The target is a DUF4913 domain-containing protein from Streptomyces.

Target sequence: MVAQSGRLMMSEAVLDAESADTAQDQEPGEVPAAHVDQGSAADGVRFILYLDGVEYDQALSQLAVWVGHFLLPVYGREVTSQAPWCPEWWRHKDAVALLYALWMAWCDLSDPAAGLTGPAIWHRDYLAHTMAQLRDPSGTFAGCKPGNHREKPFPVSDFR

Starting nanobody, numbered sequentially rather than by an antibody scheme: DVQLVESGGGLVQPGGSLRLSCAASGRISVPILMGWFRQAPGKEREFVVAILFGGTTYDAVSLEGRFTISRDNAKNTVYLQINSLRPEDTAVYYCASTDNPYSVDVSGDFDADYWGQGTLVTVSS

All the structures and binding effects we discuss are computed, and none has been measured.

## Trial 1

With I32L/G54V/T56N/Y102M, predicted affinity falls sharply. In the parent, our running best, Ile32 of CDR1 rests on target Ser61 and Val65, Gly54 and Thr56 of CDR2 hydrogen-bond to target Asp57, and Tyr102 of CDR3 meets target Gln58 and Gln62. The variant has no reliable placement, so we cannot single out a cause.

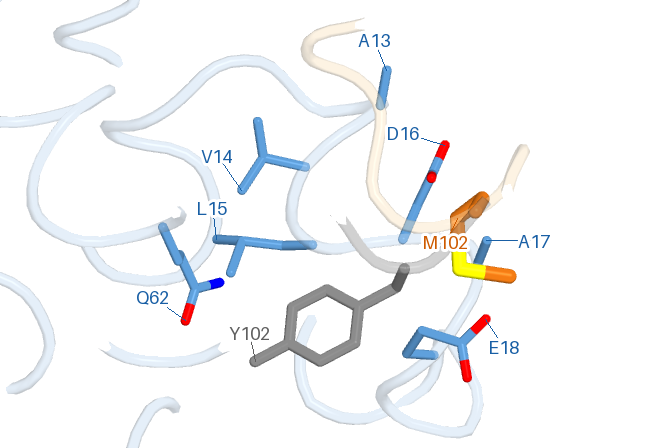
Y102M on the parent's pose near target Leu15 and Gln62, with the old side chain gray, the new orange and target residues blue. Each close-up shows one of several predicted models, with close polar atoms joined by dashes; the text goes by what most predictions agree on, which may be fewer bonds.

## Trial 2

I32T/D105E improves predicted binding and becomes the parent. The pose moves, but the smaller, more polar Thr32 still lies against target Ser61 and Val65. CDR3 position 105 makes no lasting contact with either side chain, so the contacts leave the gain unexplained.

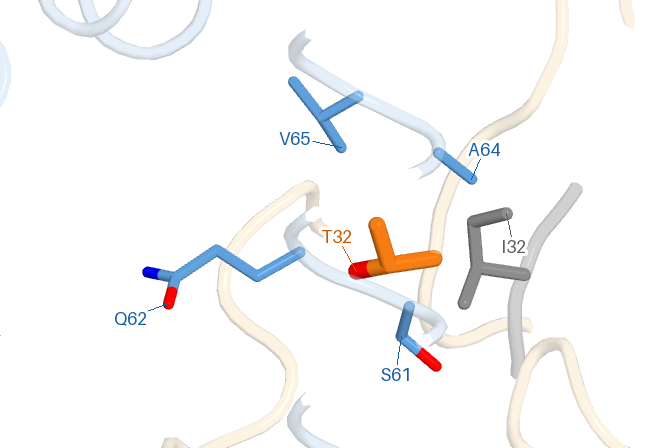
I32T beside target Ser61 and Val65.

## Trial 3

I28V/S29R/T32L/L52I is far inferior by the score. The parent sets Ile28 against target His69, which Ser29 only grazes, and Leu52 against target Asp57. No dependable pose remains. Leucine at 32 again accompanies a collapse, though with other mutations present.

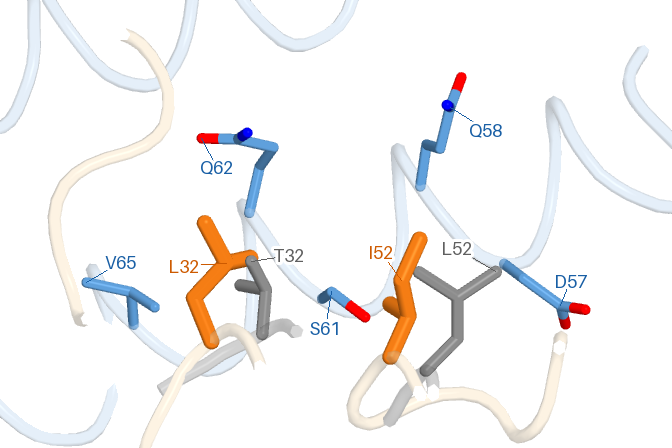
T32L and L52I near target Asp57, Ser61 and Val65.

## Trial 4

S29Y/T32Q/F53H/G55N is predicted to be very damaging, and leaves the pose uncertain. The parent's Phe53 covers target Leu60, Ser61, Ala64 and Trp90, while the Gly55 backbone bonds to target Asp57. Polar histidine may suit that largely nonpolar patch poorly, but any of the four mutations could be responsible.

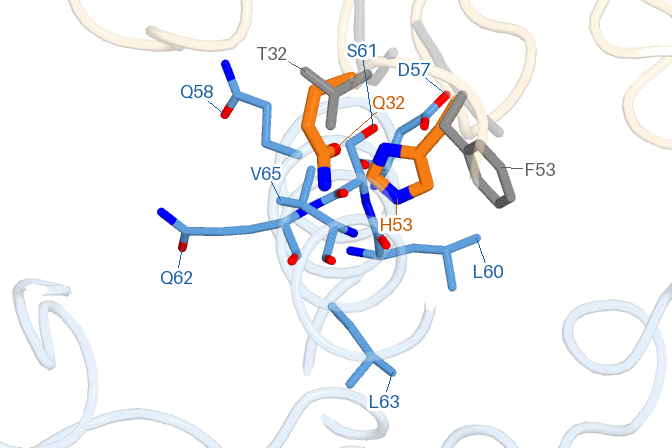
F53H and T32Q on the parent's pose, near target Leu60, Ser61 and Val65.

## Trial 5

F53L/V106T leaves predicted binding essentially unchanged, and the parent stays. In a shifted pose, Leu53 retains target Trp90 and the backbone bond to target Ser61, but gives up target Leu60 and Ala64. Binder Arg27 replaces Ile28 against target His69, and position 106 remains unengaged. An aromatic ring at 53 appears dispensable.

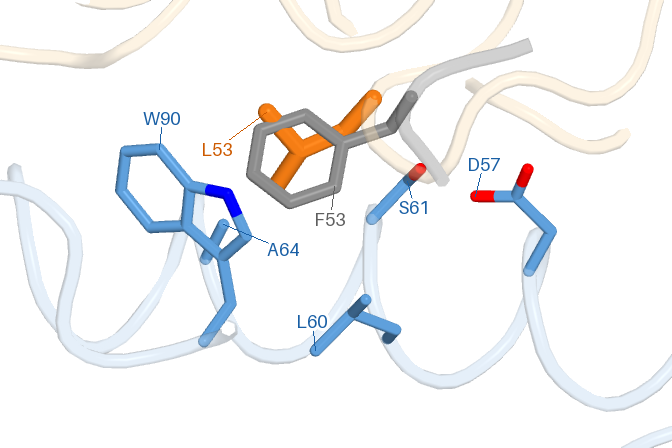
F53L among target Leu60, Ser61, Ala64 and Trp90.

## Trial 6

For I28S/Y102W, predicted affinity is lower. Ser28 trades packing against target His69 for a backbone hydrogen bond to it. Trp102 keeps target Gln58 and Gln62 and adds target His35 and Ala59. Losing isoleucine's packing may be the cost here; in any case, more contacts need not mean a better design.

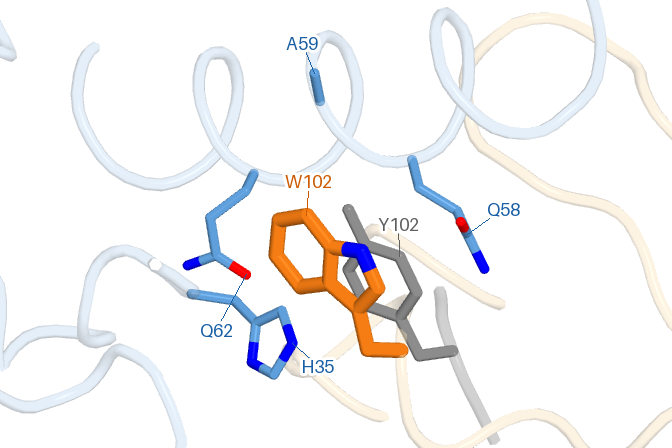
Y102W with target His35, Gln58, Ala59 and Gln62.

## Trial 7

Predicted binding is greatly reduced by I28D/T32L/F53L, and no convincing pose emerges. Since F53L was tolerated earlier, suspicion falls on the new charge at 28, formerly against target His69, and on Leu32. The spot by target Val65 may prefer a side chain branched next to the backbone, like isoleucine or threonine.

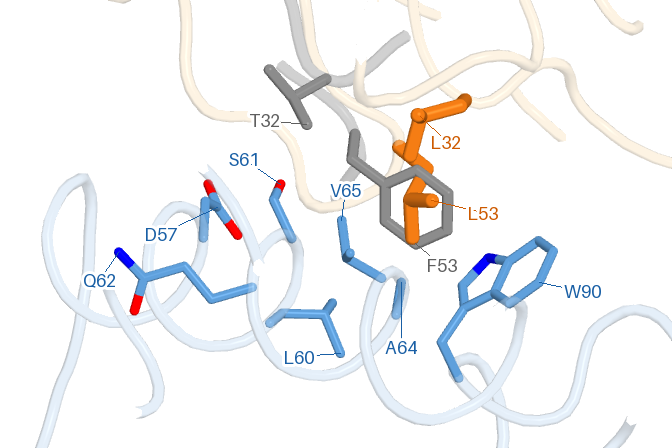
F53L and T32L near target Ser61, Val65 and Trp90.

## Trial 8

I28S/F53L/G54L/V106T is superior by the score and is carried forward. Gly54 offered only a backbone bond to target Asp57; Leu54 keeps it and packs against target Tyr56, Asp57 and Leu60. As the pose adjusts, Leu53 loses target Ala64 but adds a backbone bond to Asp57, and binder Thr56 reaches target Val54. Ser28 merely brushes target Gly68, and Thr106 has no stable partner.

The other three mutations have appeared before without a gain, so Leu54's added nonpolar surface is the likeliest contributor, though it is not isolated.

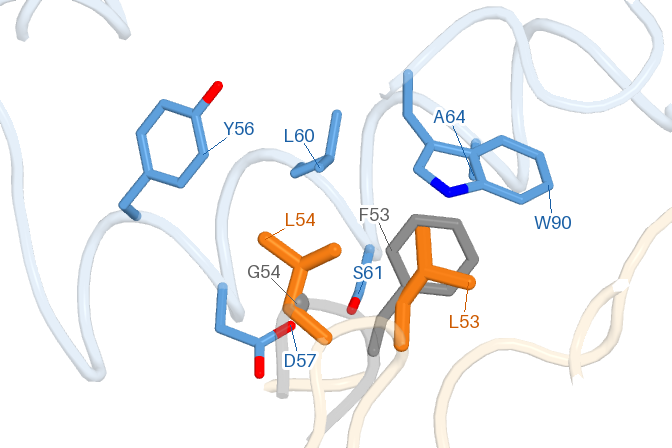
F53L and G54L against target Tyr56, Asp57, Leu60 and Trp90.

## Trial 9

With S28I/S29F/Y102W, predicted affinity rises, giving a new parent. The restored Ile28 lands on target Pro73, while Phe29 makes no persistent contact. Tyr102 lay on target Gln58 and Gln62 and bonded to the target's Ala59 backbone; in the altered pose, Trp102 meets target Met10 and Trp103 instead. Binder Pro101 leaves target Ser61 and gains Val65 and Trp66.

These nonpolar partners plausibly suit the large indole ring. Y102W was also part of the losing trial 6, where it met different residues, so its value may depend on context.

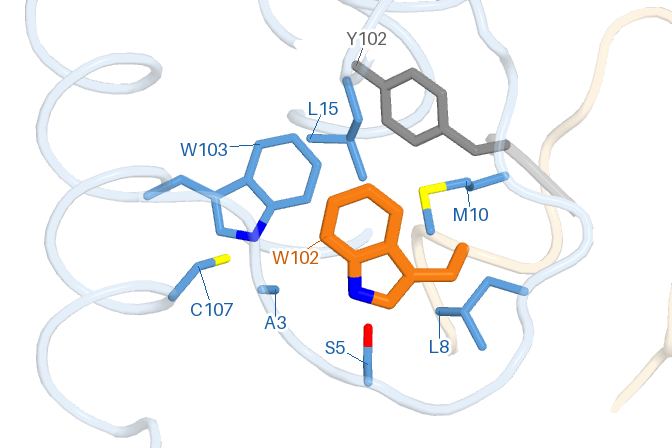
Y102W near target Met10 and Trp103, with the old binder laid onto the new pose.

## Trial 10

L52P/L53R/S103A is predicted to be severely damaging, with no trustworthy pose. The parent's Leu52 lies along target Asp57, Gln58 and Ser61, whereas Ser103 has no steady partner. Proline could distort the hydrogen-bonding CDR2 backbone, and arginine would bring a charge to target Leu60 and Trp90.

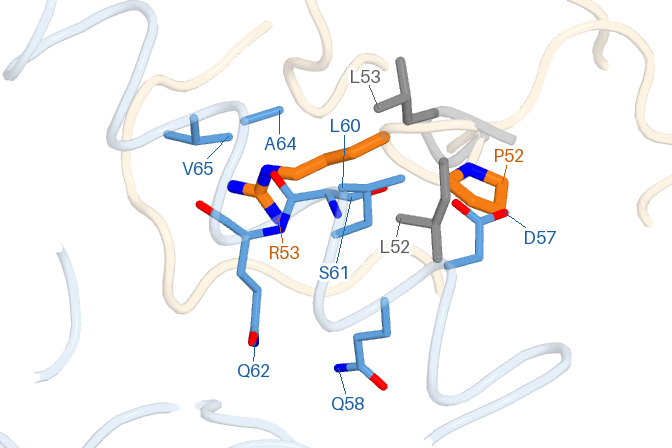
L53R and L52P on the parent's pose, near target Asp57, Leu60 and Ser61.

## Trial 11

After L54Q/T106S, predicted affinity is much lower. Gln54 preserves the backbone bond to target Asp57 and still touches Leu60, but loses target Tyr56. Position 106 loses only a glancing touch on target Gln58. The pose shifts, pulling Pro101 off target Trp66 and Trp103, and new hydrogen bonds from binder Asp99 and Trp102 do not compensate. This supports a nonpolar side chain at 54.

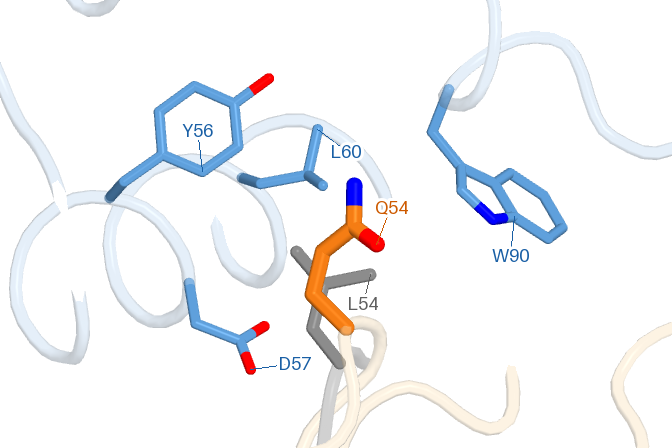
L54Q beside target Tyr56, Asp57 and Leu60.

## Trial 12

T56W/D99M strongly reduces predicted binding. Trp56 keeps the backbone bond to target Asp57 and reaches target Gly53, but the threonine hydroxyl's bond to Asp57 is gone. Met99 contacts target His69, as Asp99 did, though without the negative charge. The binder also moves, separating Pro101 from target Trp66. Either lost polar group could matter.

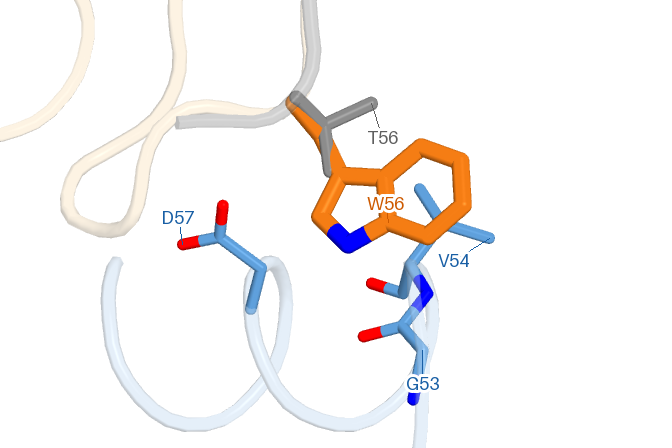
T56W near target Gly53, Val54 and Asp57, with the old binder laid onto the new pose.

## Trial 13

By the score, L53Y/N100H/P101L is markedly inferior. The pose changes, and Tyr53 only skims target Ser61, losing both backbone bonds. His100 loses a faint touch on target Val65. Pro101 nestled among target Gln62, Val65, Trp66 and Trp103, whereas Leu101 reaches only target Ser5. Proline's compact, rigid ring may both fit that site and shape CDR3.

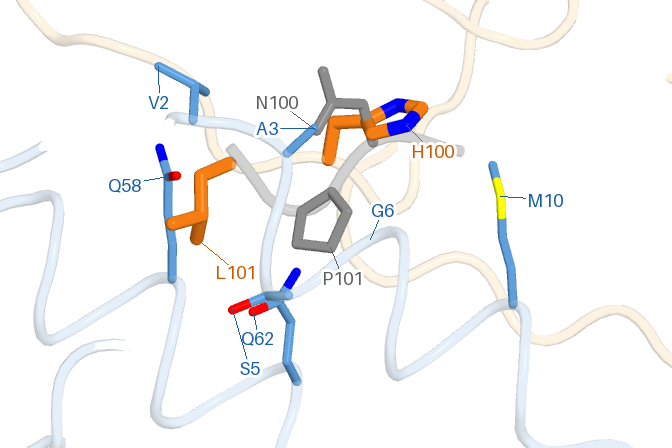
P101L and N100H near target Ser5, Met10 and Gln62, with the old binder laid onto the new pose.

## Trial 14

Predicted affinity falls steeply with I28L/L54Y/T106K/D111V, and the binder cannot be placed with confidence. Thr106 and Asp111 had little or no contact, while Ile28 and Leu54 rested on target Pro73 and Tyr56, respectively. Tyrosine may be too bulky at 54, but we cannot separate the four effects.

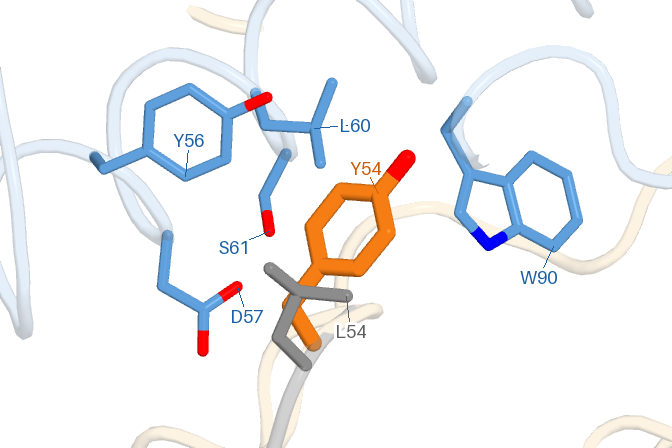
L54Y on the parent's pose, near target Tyr56, Asp57 and Leu60.

## Trial 15

P31F/T56I/D99Y/W102T greatly lowers predicted affinity and yields no credible pose. All four positions were in contact: Pro31 with target Trp90, Thr56 with target Asp57, Asp99 with target His69, and Trp102 with target Met10 and Trp103. Removing the hydroxyl at 56 and the large ring at 102 are both plausible costs.

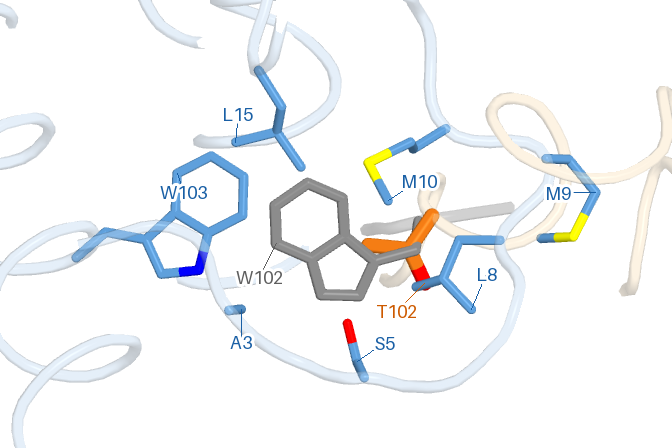
W102T on the parent's pose, near target Met10 and Trp103.

## Trial 16

L33Y/T98Q/W102L/V104Y is predicted to be highly damaging. Position 33 stays out of contact, and 98 remains marginal. Leu102 loses tryptophan's hold on target Met10 and Trp103. Val104 made backbone bonds to target Gln58 and Gln62, but in the displaced pose Tyr104 lies on target Ser110, Asp111 and Pro112. Shrinking 102 while enlarging 104 may unseat CDR3.

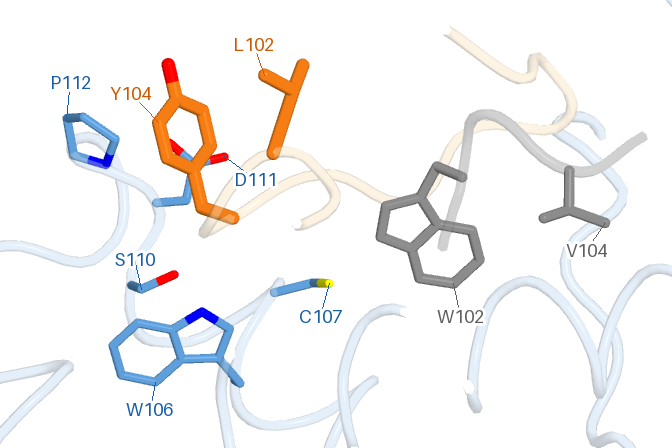
V104Y and W102L near target Ser110, Asp111 and Pro112, with the old binder laid onto the new pose.

## What the target wants

The best design comes from trial 9 and differs from the start by S29F/I32T/F53L/G54L/Y102W/D105E/V106T. Its predicted binding is far better, and its interface is modelled with confidence.

Final sequence: DVQLVESGGGLVQPGGSLRLSCAASGRIFVPTLMGWFRQAPGKEREFVVAILLLGTTYDAVSLEGRFTISRDNAKNTVYLQINSLRPEDTAVYYCASTDNPWSVETSGDFDADYWGQGTLVTVSS

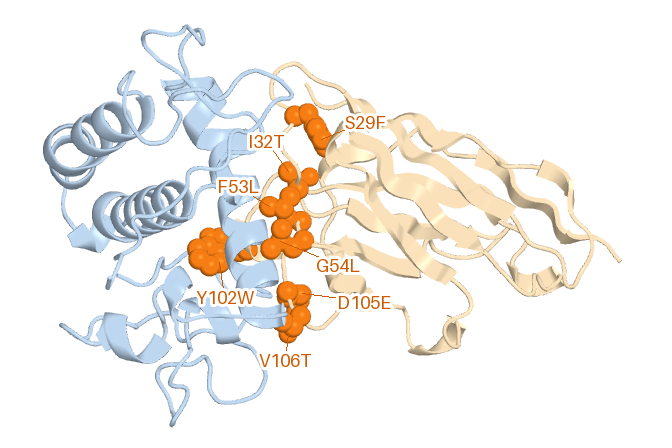
The final complex, with the target pale blue, the binder pale orange and side chains that differ from the start as orange spheres.

The predictions favor a CDR2 that surrounds target Asp57 with hydrogen bonds, from the backbone of 53 through 56 and the Thr56 hydroxyl. Leucines at 52, 53 and 54 supply packing along the target's helix, reaching its Tyr56, Leu60 and Trp90.

In CDR3, they favor compact Pro101 against target Trp66 and Trp103, large Trp102 against target Met10 and Trp103, Val104 bonding through its backbone to target Gln58 and Gln62, and Asp99 by target His69. In CDR1, they favor Ile28 on target Pro73, Pro31 on target Trp90 and small, branched Thr32 on target Val65.

The predictions argue against leucine or glutamine at 32, polar or charged side chains at 53 and 54, losing the hydroxyl at 56, replacing Pro101 and shrinking Trp102. Because every trial combines mutations, these preferences remain inferences.